# Substitutions in a minibinder against a YciI family protein

The target is a YciI family protein from *Gilvimarinus*, possibly a single domain of it.

Target sequence: MQFFIIMPASPATEAGVMPGTELLQAMGEFNQQLAAAGVLVSGNGLHPTSRSARVNFTDSGAAIEPGPFTFTPNTIAGYWVWELPSLQAACDWAAKIPSPSGQHYSVEIRPILGPDDFGEALTPDLRQQEESLRQRLTLRS

Starting minibinder, 63 residues: GKTKHERLLEEYDKRFKELYFEYERNGEDEASFQKMQDYLEEMKPILDQAYREDEAERRRRGR

Predicted complex (target, then binder):
């Protein structure tokens, strides 16, 4: 099973303030542990929302709204994708994420949908189309 | 050259970072956090307008 791991934004990340060397070293060591255990699929930090945009879909079409955006619980500063057998296993790994002393925040863990989660609407032909695309992206990455 | 939106965004980023360091020095208090939010809310419509003006200019130049 794959899990989307959400690292939340903070005032620091939205200001474009990077982690110090000590935290970067700890995160690098943590990522090595994830990789050595076969857990790490991907992960990246994200730029502040001031460098982002939304595409808003309405009855009149799509419109671009440039950032910045107001802080919300849903503002993301980084993410991982992990491969693990269960949500509990993902929580156990997430509890080891390096964290600065005195910081109070939540890391949210979201299971990623697979083909079997769509029911009968995902027909055999649609399943094959998605698998063919996935194989092409894996071979070309 | 930088567009109007690009210049204003650079100024926004610089000022927002200054407000963050004030917030940090003040012990991450609510008043300093509110200053960051107030500045964002003040600047967002200005940045949005500059973005739209740059889009219109690109269209006038045949793009």
């Amino acid at each position: 099973m794959q899990f989307f791991i959400i690292m939340p934004a903070s005032p620091a990340t939205e200001a474009g303030v990077m982690p110090g060397t000590e935290l970067l070293q700890a995160m690098g060591e943590f990522n090595q542990q994830l990789a050595a255990a076969g857990v790490l699929v991907s992960g990246n930090g994200l730029h502040p929302t001031s460098r982002s945009a939304r595409v808003n879909f309405t009855d009149s079409g799509a419109a671009i709204e440039p950032g910045p955006f107001t802080f919300t619980p849903n503002t993301i500063a980084g993410y991982w994708v992990w491969e693990l057998p269960s949500l509990q296993a993902a929580c156990d790994w997430a509890a080891k994420i390096p964290s600065p002393s005195g910081q109070h925040y939540s890391v949210e863990i979201r299971p990623i949908l697979g083909p079997d989660d769509f029911g009968e609407a995902l027909t055999p032909d649609l399943r094959q189309q998605e698998e063919s695309l996935r194989q092409r992206l894996t071979l070309r990455s | 050259g930088k567009t109007k939106h690009e210049r204003l965004l650079e100024e926004y980023d610089k000022r927002f970072k200054e407000l963050y360091f004030e917030y940090e020095r003040n012990g991450e208090d609510e008043a300093s956090f509110q200053k960051m939010q107030d500045y964002l809310e003040e600047m967002k419509p200005i940045l949005d307008q500059a973005y739209r003006e740059d889009e219109a200019e690109r269209r006038r130049r045949g793009r």

The site on the target comprises a partly helical stretch from Pro11 to Val17, the loop residues Ser50 and Arg51, and a strand and loop from Ile64 to Phe71. The binder meets it with two helices. All structures and binding outcomes here come from computation, not measurement. Each candidate is built on and compared with the baseline, the best design so far.

## D48R and Y51F

In the binder's second helix, Asp48 grazes target Pro66, and Tyr51 rests on target Ile64 and Pro66. Together, D48R and Y51F are predicted to benefit binding, and this candidate becomes the baseline.

Phe51 keeps the tyrosine's contacts, while Arg48 packs on target Glu65 and Pro66 and forms a salt bridge with Glu65. Binder Lys44 gives up its own bridge to Glu65 and, with binder Glu41, hydrogen-bonds to target Thr70. Replacing an acid with a base near a glutamate plausibly helps, though neither substitution is tested alone.

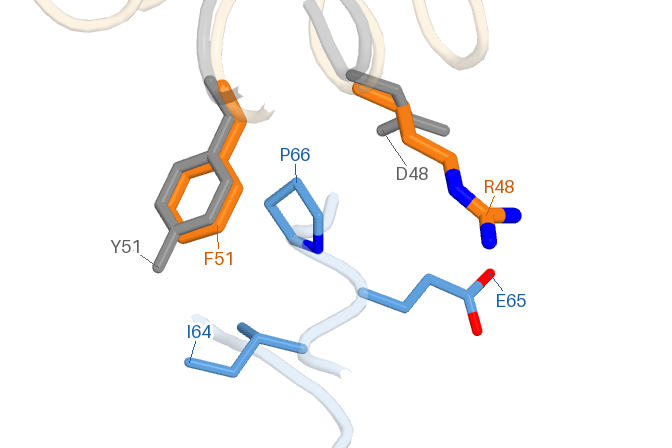
Y51F and D48R beside target Ile64, Glu65 and Pro66, with old side chains gray, new ones orange and target residues blue. In every panel, a dashed line is a polar contact in that particular model; the description keeps to bonds found in a majority of the models.

## Y20L and F51I

Binder Tyr20, in the first helix, covers target Pro11, Ala12, Ala15 and Val17, while binder Phe51 lies on target Ile64 and Pro66. Y20L with F51I may render the binder far less potent than the baseline.

No reliable pose emerges. Both replacements are hydrophobic, so the loss may reflect the missing breadth of the rings.

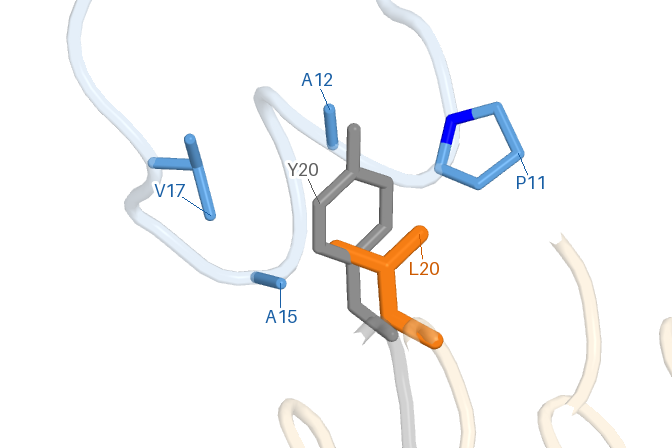
Y20L near target Pro11, Ala12, Ala15 and Val17.

## K17H and Y20F

Binder Lys17 leans on target Val17, at the edge of the patch beneath binder Tyr20. The K17H and Y20F candidate underperforms the baseline in predicted binding.

Phe20 retains the tyrosine's partners. His17 trades its packing for a hydrogen bond to the target's Ala15 backbone, and binder Phe21 leaves Val17. Either the reduced packing or the missing hydroxyl could be responsible.

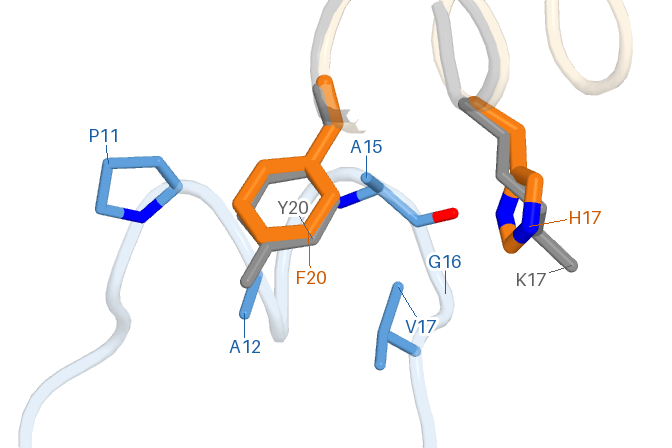
Y20F and K17H with target Pro11, Ala12 and Ala15 through Val17.

## H5F and Y20T

Binder His5 only brushes target Pro66, whereas binder Tyr20 spans the patch from target Pro11 to Val17. With H5F and Y20T, the binder is expected to bind much less tightly.

The model cannot place it with confidence. Threonine is the likelier cause, being small and a poor helix former.

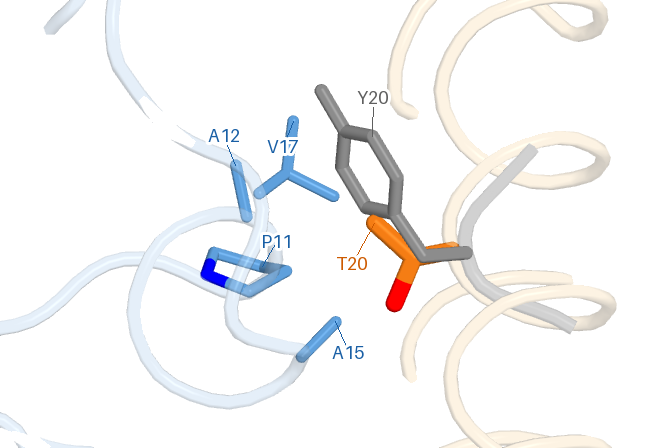
Y20T facing target Pro11, Ala12, Ala15 and Val17.

## L9E and F16L

Along the first helix, binder Leu9 touches target Ser50, and binder Phe16 sits against target Glu14 and Ala15. The combination of L9E and F16L sharply weakens predicted affinity.

The bound arrangement is too uncertain to interpret. The new charge or the lost ring could each disturb packing.

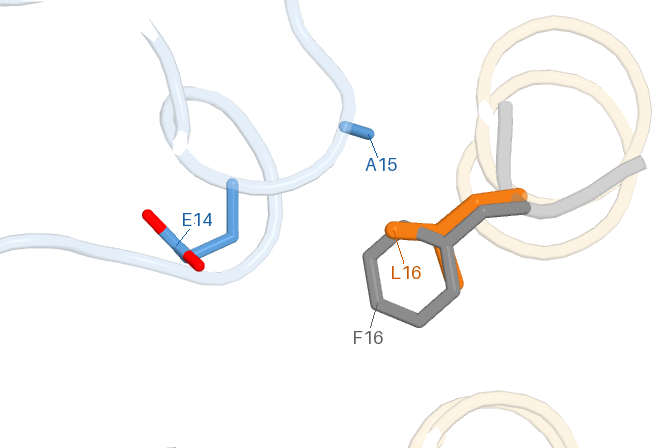
F16L beside target Glu14 and Ala15.

## L9R and K17R

Binder Leu9 and Lys17 contact target Ser50 and Val17, respectively. For predicted binding, L9R with K17R is about neutral, and the baseline stands.

Arg17 keeps its packing and adds a hydrogen bond to the target's Ala15 backbone. Arg9 reaches target Ser50 and Arg51, bringing like charges together. Added contact may offset repulsion, or both positions may simply tolerate long side chains.

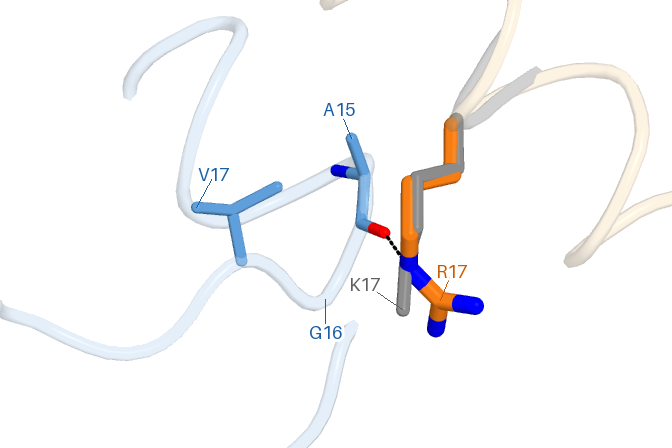
K17R alongside target Ala15, Gly16 and Val17.

## F16Y and E55F

Binder Phe16 packs against target Glu14 and Ala15, and binder Glu55 scarcely reaches target Ile64. F16Y with E55F may leave the binder about as potent as the baseline, and the pair is not retained.

Tyr16 makes the same contacts, and Phe55 finds no lasting partner. Position 16 appears to have room for a hydroxyl.

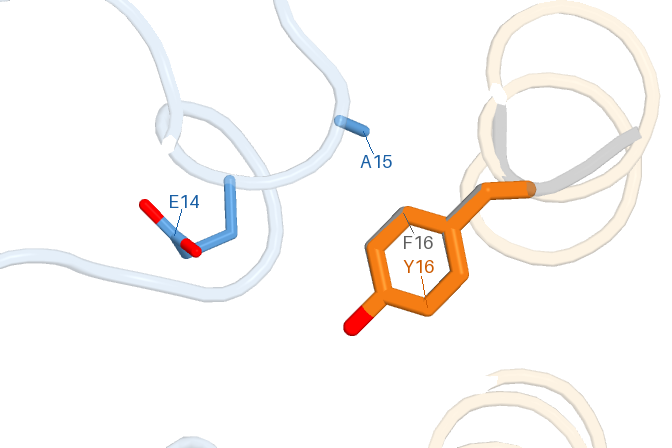
F16Y against target Glu14 and Ala15.

## Y12T and Y20F

Binder Tyr12 spans target Ser50 and Pro68, while binder Tyr20 covers the patch around target Ala15. Predicted binding of the Y12T and Y20F candidate falls far short of the baseline.

No dependable complex is obtained. Since Phe20 allowed a pose earlier, suspicion falls on Thr12, probably too short to link the two target loops.

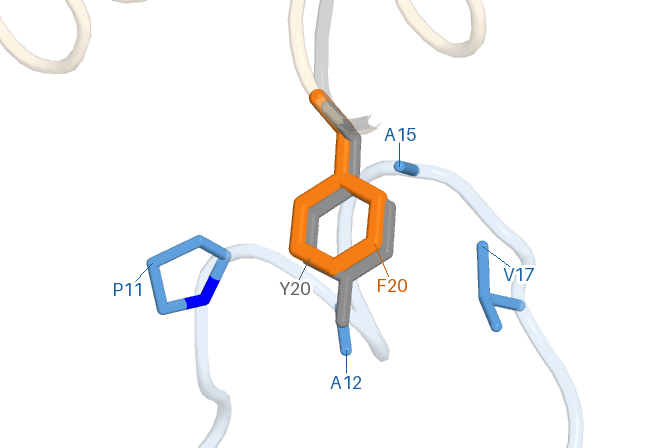
Y20F over target Pro11, Ala12, Ala15 and Val17.

## H5S and F51M

Binder His5 lies at the fringe of target Pro66, which binder Phe51 covers along with target Ile64. With H5S and F51M, the binder is expected to bind less tightly.

Ser5 makes no steady contact, and Met51 keeps only Pro66. Losing Ile64 may outweigh a new hydrogen bond from binder Arg48 to the Pro66 backbone.

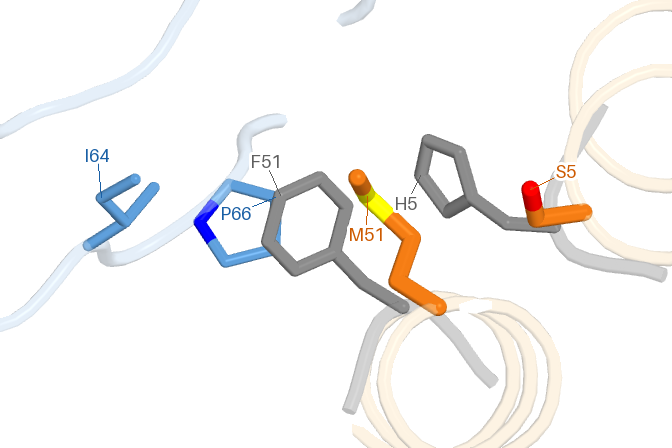
F51M and H5S with target Ile64 and Pro66.

## Y12F and E55L

Binder Tyr12 rests on target Ser50 and Pro68, and binder Glu55 skims target Ile64. Y12F with E55L lowers predicted affinity.

Both replacements reproduce the old contacts, which therefore do not explain the decline.

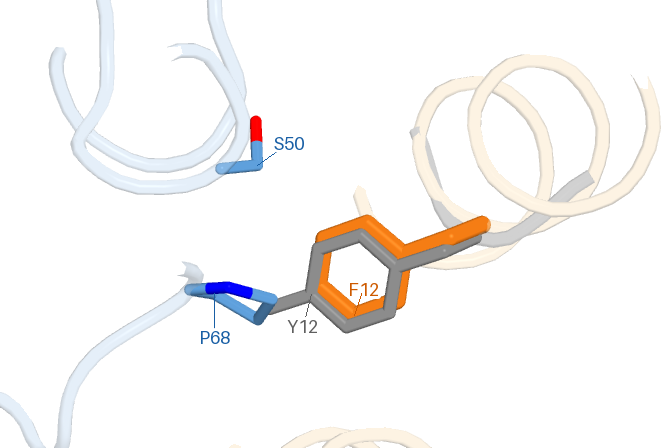
Y12F beside target Ser50 and Pro68.

## K17P and L40F

Binder Lys17 touches target Val17, and binder Leu40, in the second helix, packs on target Pro68 and Phe69. K17P with L40F is predicted to be highly detrimental to binding.

Phe40 adds target Thr70, but Pro17 barely meets the target. Binder Tyr12, Asp13 and Tyr23 lose their contacts with target Pro68, Ser50 and Pro11, respectively. These losses along the first helix suggest distortion by proline, although the bulkier Phe40 may contribute.

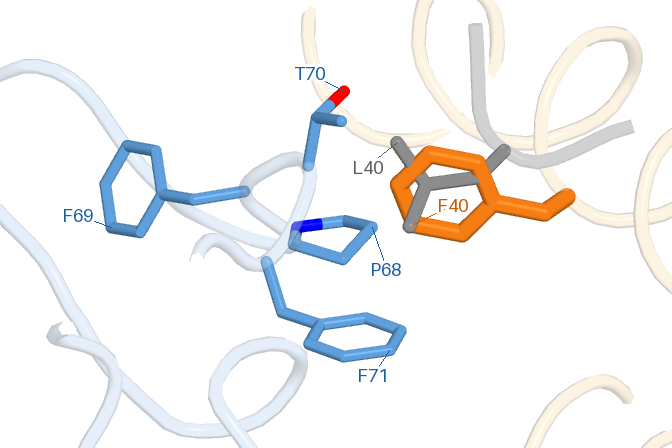
L40F against target Pro68 through Phe71.

## L40E and R48T

Binder Leu40 lies on target Pro68 and Phe69, while binder Arg48 pairs with target Glu65 and packs on Pro66. L40E with R48T may make the binder less potent than the baseline.

Glu40 hydrogen-bonds to the target's Thr70 backbone but leaves Phe69, and Thr48 reaches only Pro66. Binder Lys44 reclaims Glu65, while both it and binder Glu41 lose their bonds to Thr70. The new polar contacts apparently fail to repay what is lost.

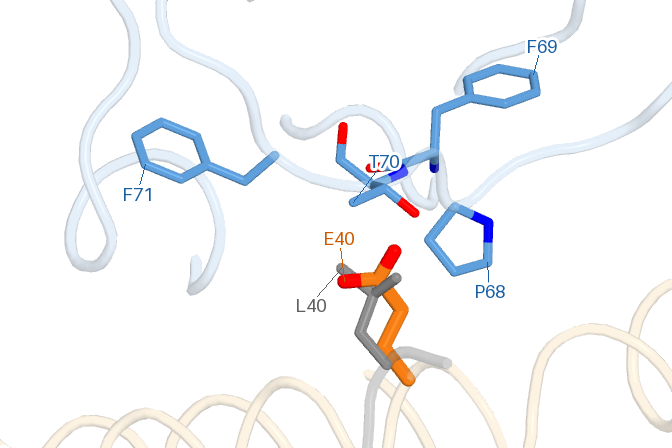
L40E near target Pro68 through Phe71.

## L40V and F51L

Binder Leu40 contacts target Pro68 and Phe69, and binder Phe51 contacts target Ile64 and Pro66. The L40V and F51L candidate greatly underperforms the baseline in predicted binding.

Val40 keeps its partners and gains target Thr70, but Leu51 misses Ile64. Binder Leu9 and Asp13 also detach from target Ser50, suggesting that the smaller side chains let the binder settle differently.

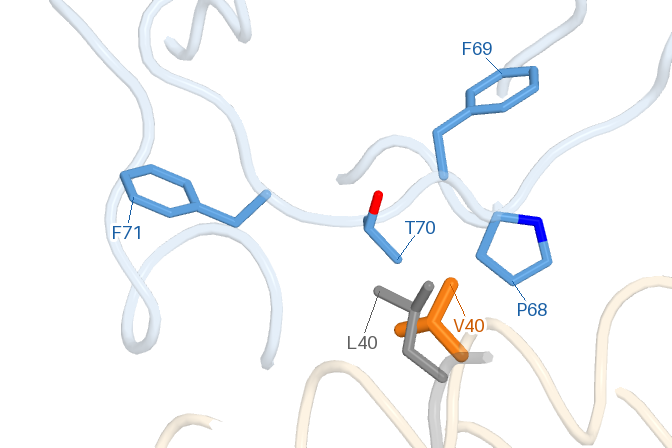
L40V beside target Pro68 through Phe71.

## Y23A and E55D

Binder Tyr23 packs on target Pro11, whereas binder Glu55 hardly touches target Ile64. With Y23A and E55D, looser binding is expected.

Neither replacement holds a contact, and binder Phe33 loses target Phe71. Removing the ring probably loosens this end of the interface.

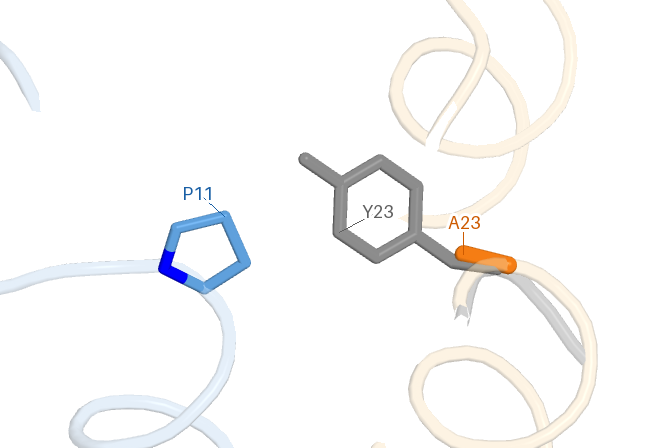
Y23A opposite target Pro11.

## Y12F and K17L

Binder Tyr12 meets target Ser50 and Pro68, and binder Lys17 meets target Val17. Y12F with K17L weakens predicted affinity.

Phe12 preserves its contacts, Leu17 shifts to target Ala15, and binder Phe21 loses Val17. A second decline involving Y12F suggests that the hydroxyl matters, although no hydrogen bond to the target accounts for it.

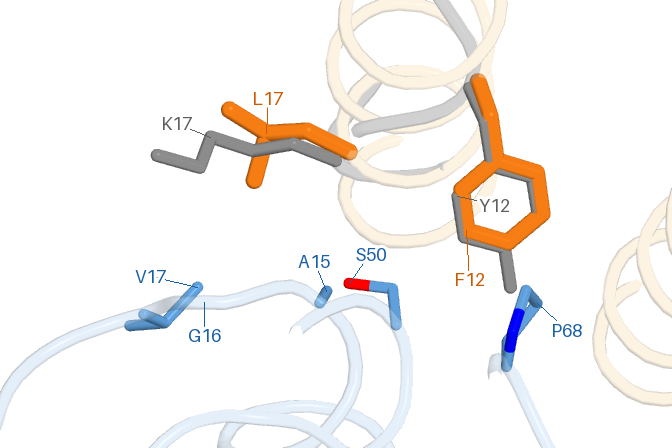
Y12F and K17L with target Ala15 through Val17, Ser50 and Pro68.

## D13R and F16Y

Binder Asp13 hydrogen-bonds to target Ser50 and forms a salt bridge with target Arg51, while binder Phe16 lies on target Glu14 and Ala15. D13R with F16Y is predicted to be beneficial, and both enter the baseline.

Tyr16 keeps the same contacts. Arg13 packs on Ser50 and Arg51, exchanging favorable polar interactions for a nearby like charge, so the contacts do not readily explain the gain. The earlier neutral candidate containing F16Y points toward Arg13 without isolating it.

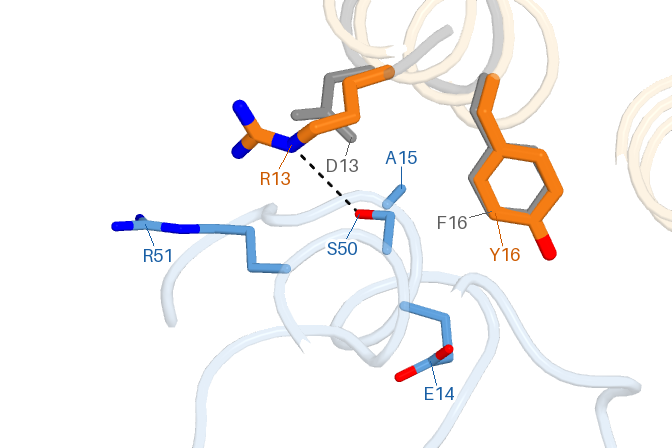
D13R and F16Y with target Glu14, Ala15, Ser50 and Arg51.

## K17L and F51Y

Binder Lys17 rests on target Val17, and binder Phe51 on target Ile64 and Pro66. K17L with F51Y may leave the binder roughly as potent, so the baseline is kept.

Tyr51 holds both partners, suggesting that either ring serves. Leu17 only grazes the target, and binder Phe21 again loses Val17, so that contact seems dispensable.

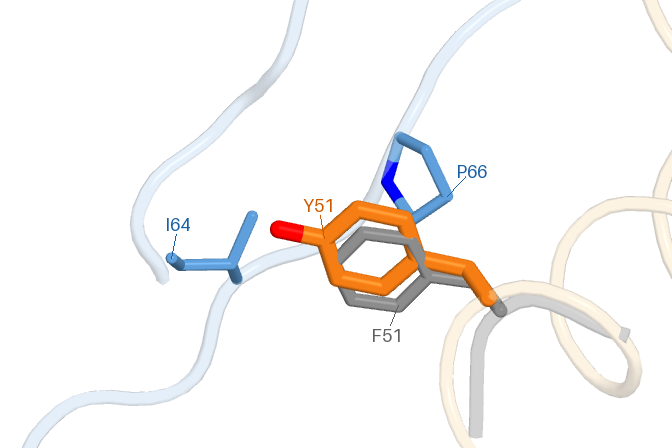
F51Y beside target Ile64 and Pro66.

## L9I and K44I

Binder Leu9 touches target Ser50, while binder Lys44 packs on target Pro68 and hydrogen-bonds to Thr70. The L9I and K44I candidate outperforms the baseline in predicted binding and replaces it.

Ile9 stays on Ser50. Ile44 forgoes the hydrogen bond and packs on target Pro68 and Phe69, while binder Leu40 extends to target Thr70 and Phe71. Closer nonpolar packing on this loop is a plausible cause, though L9I may share the credit.

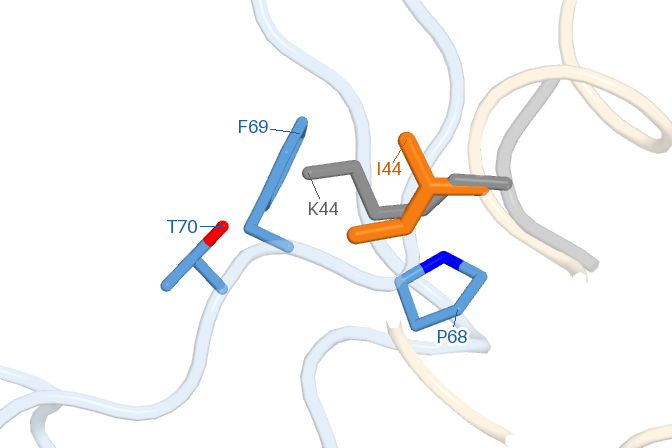
K44I against target Pro68, Phe69 and Thr70.

## The resulting design

The best design carries L9I, D13R, F16Y, K44I, D48R and Y51F. It has a confidently modelled interface and is predicted to bind far better than the starting design.

Final sequence: GKTKHERLIEEYRKRYKELYFEYERNGEDEASFQKMQDYLEEMIPILRQAFREDEAERRRRGR

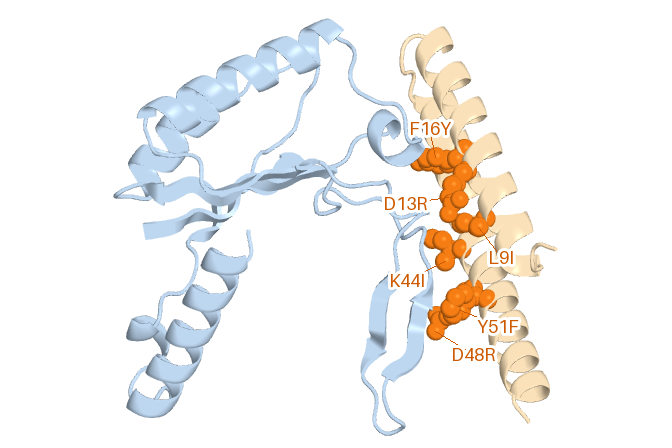
The final complex, with the target pale blue, the binder pale orange and side chains that differ from the start as orange spheres.

## What the target asks of a binder

Because the substitutions come in pairs, preferences at single positions remain inferences. On the binder's first helix, the predictions favor aromatic residues: Tyr12 across target Ser50 and Pro68, either phenylalanine or tyrosine at 16 against target Glu14 and Ala15, Tyr20 over the Pro11 to Val17 patch, and Tyr23 on target Pro11. Binder Arg13 is accommodated beside target Arg51 despite their like charges.

On the second helix, the predictions favor binder Leu40 and Ile44 against the target's Pro68 to Phe71 loop, and an aromatic ring at binder position 51 spanning target Ile64 and Pro66. Binder Arg48 accompanies an early gain, but its salt bridge to target Glu65 is not among the final contacts. Binder positions 9 and 17 allow some variety, and position 55 offers little contact.

The predictions argue against replacing the interface rings with smaller or aliphatic side chains, removing the hydroxyl of binder Tyr12 or Tyr20, placing proline within the first helix, or putting an acid at binder position 40.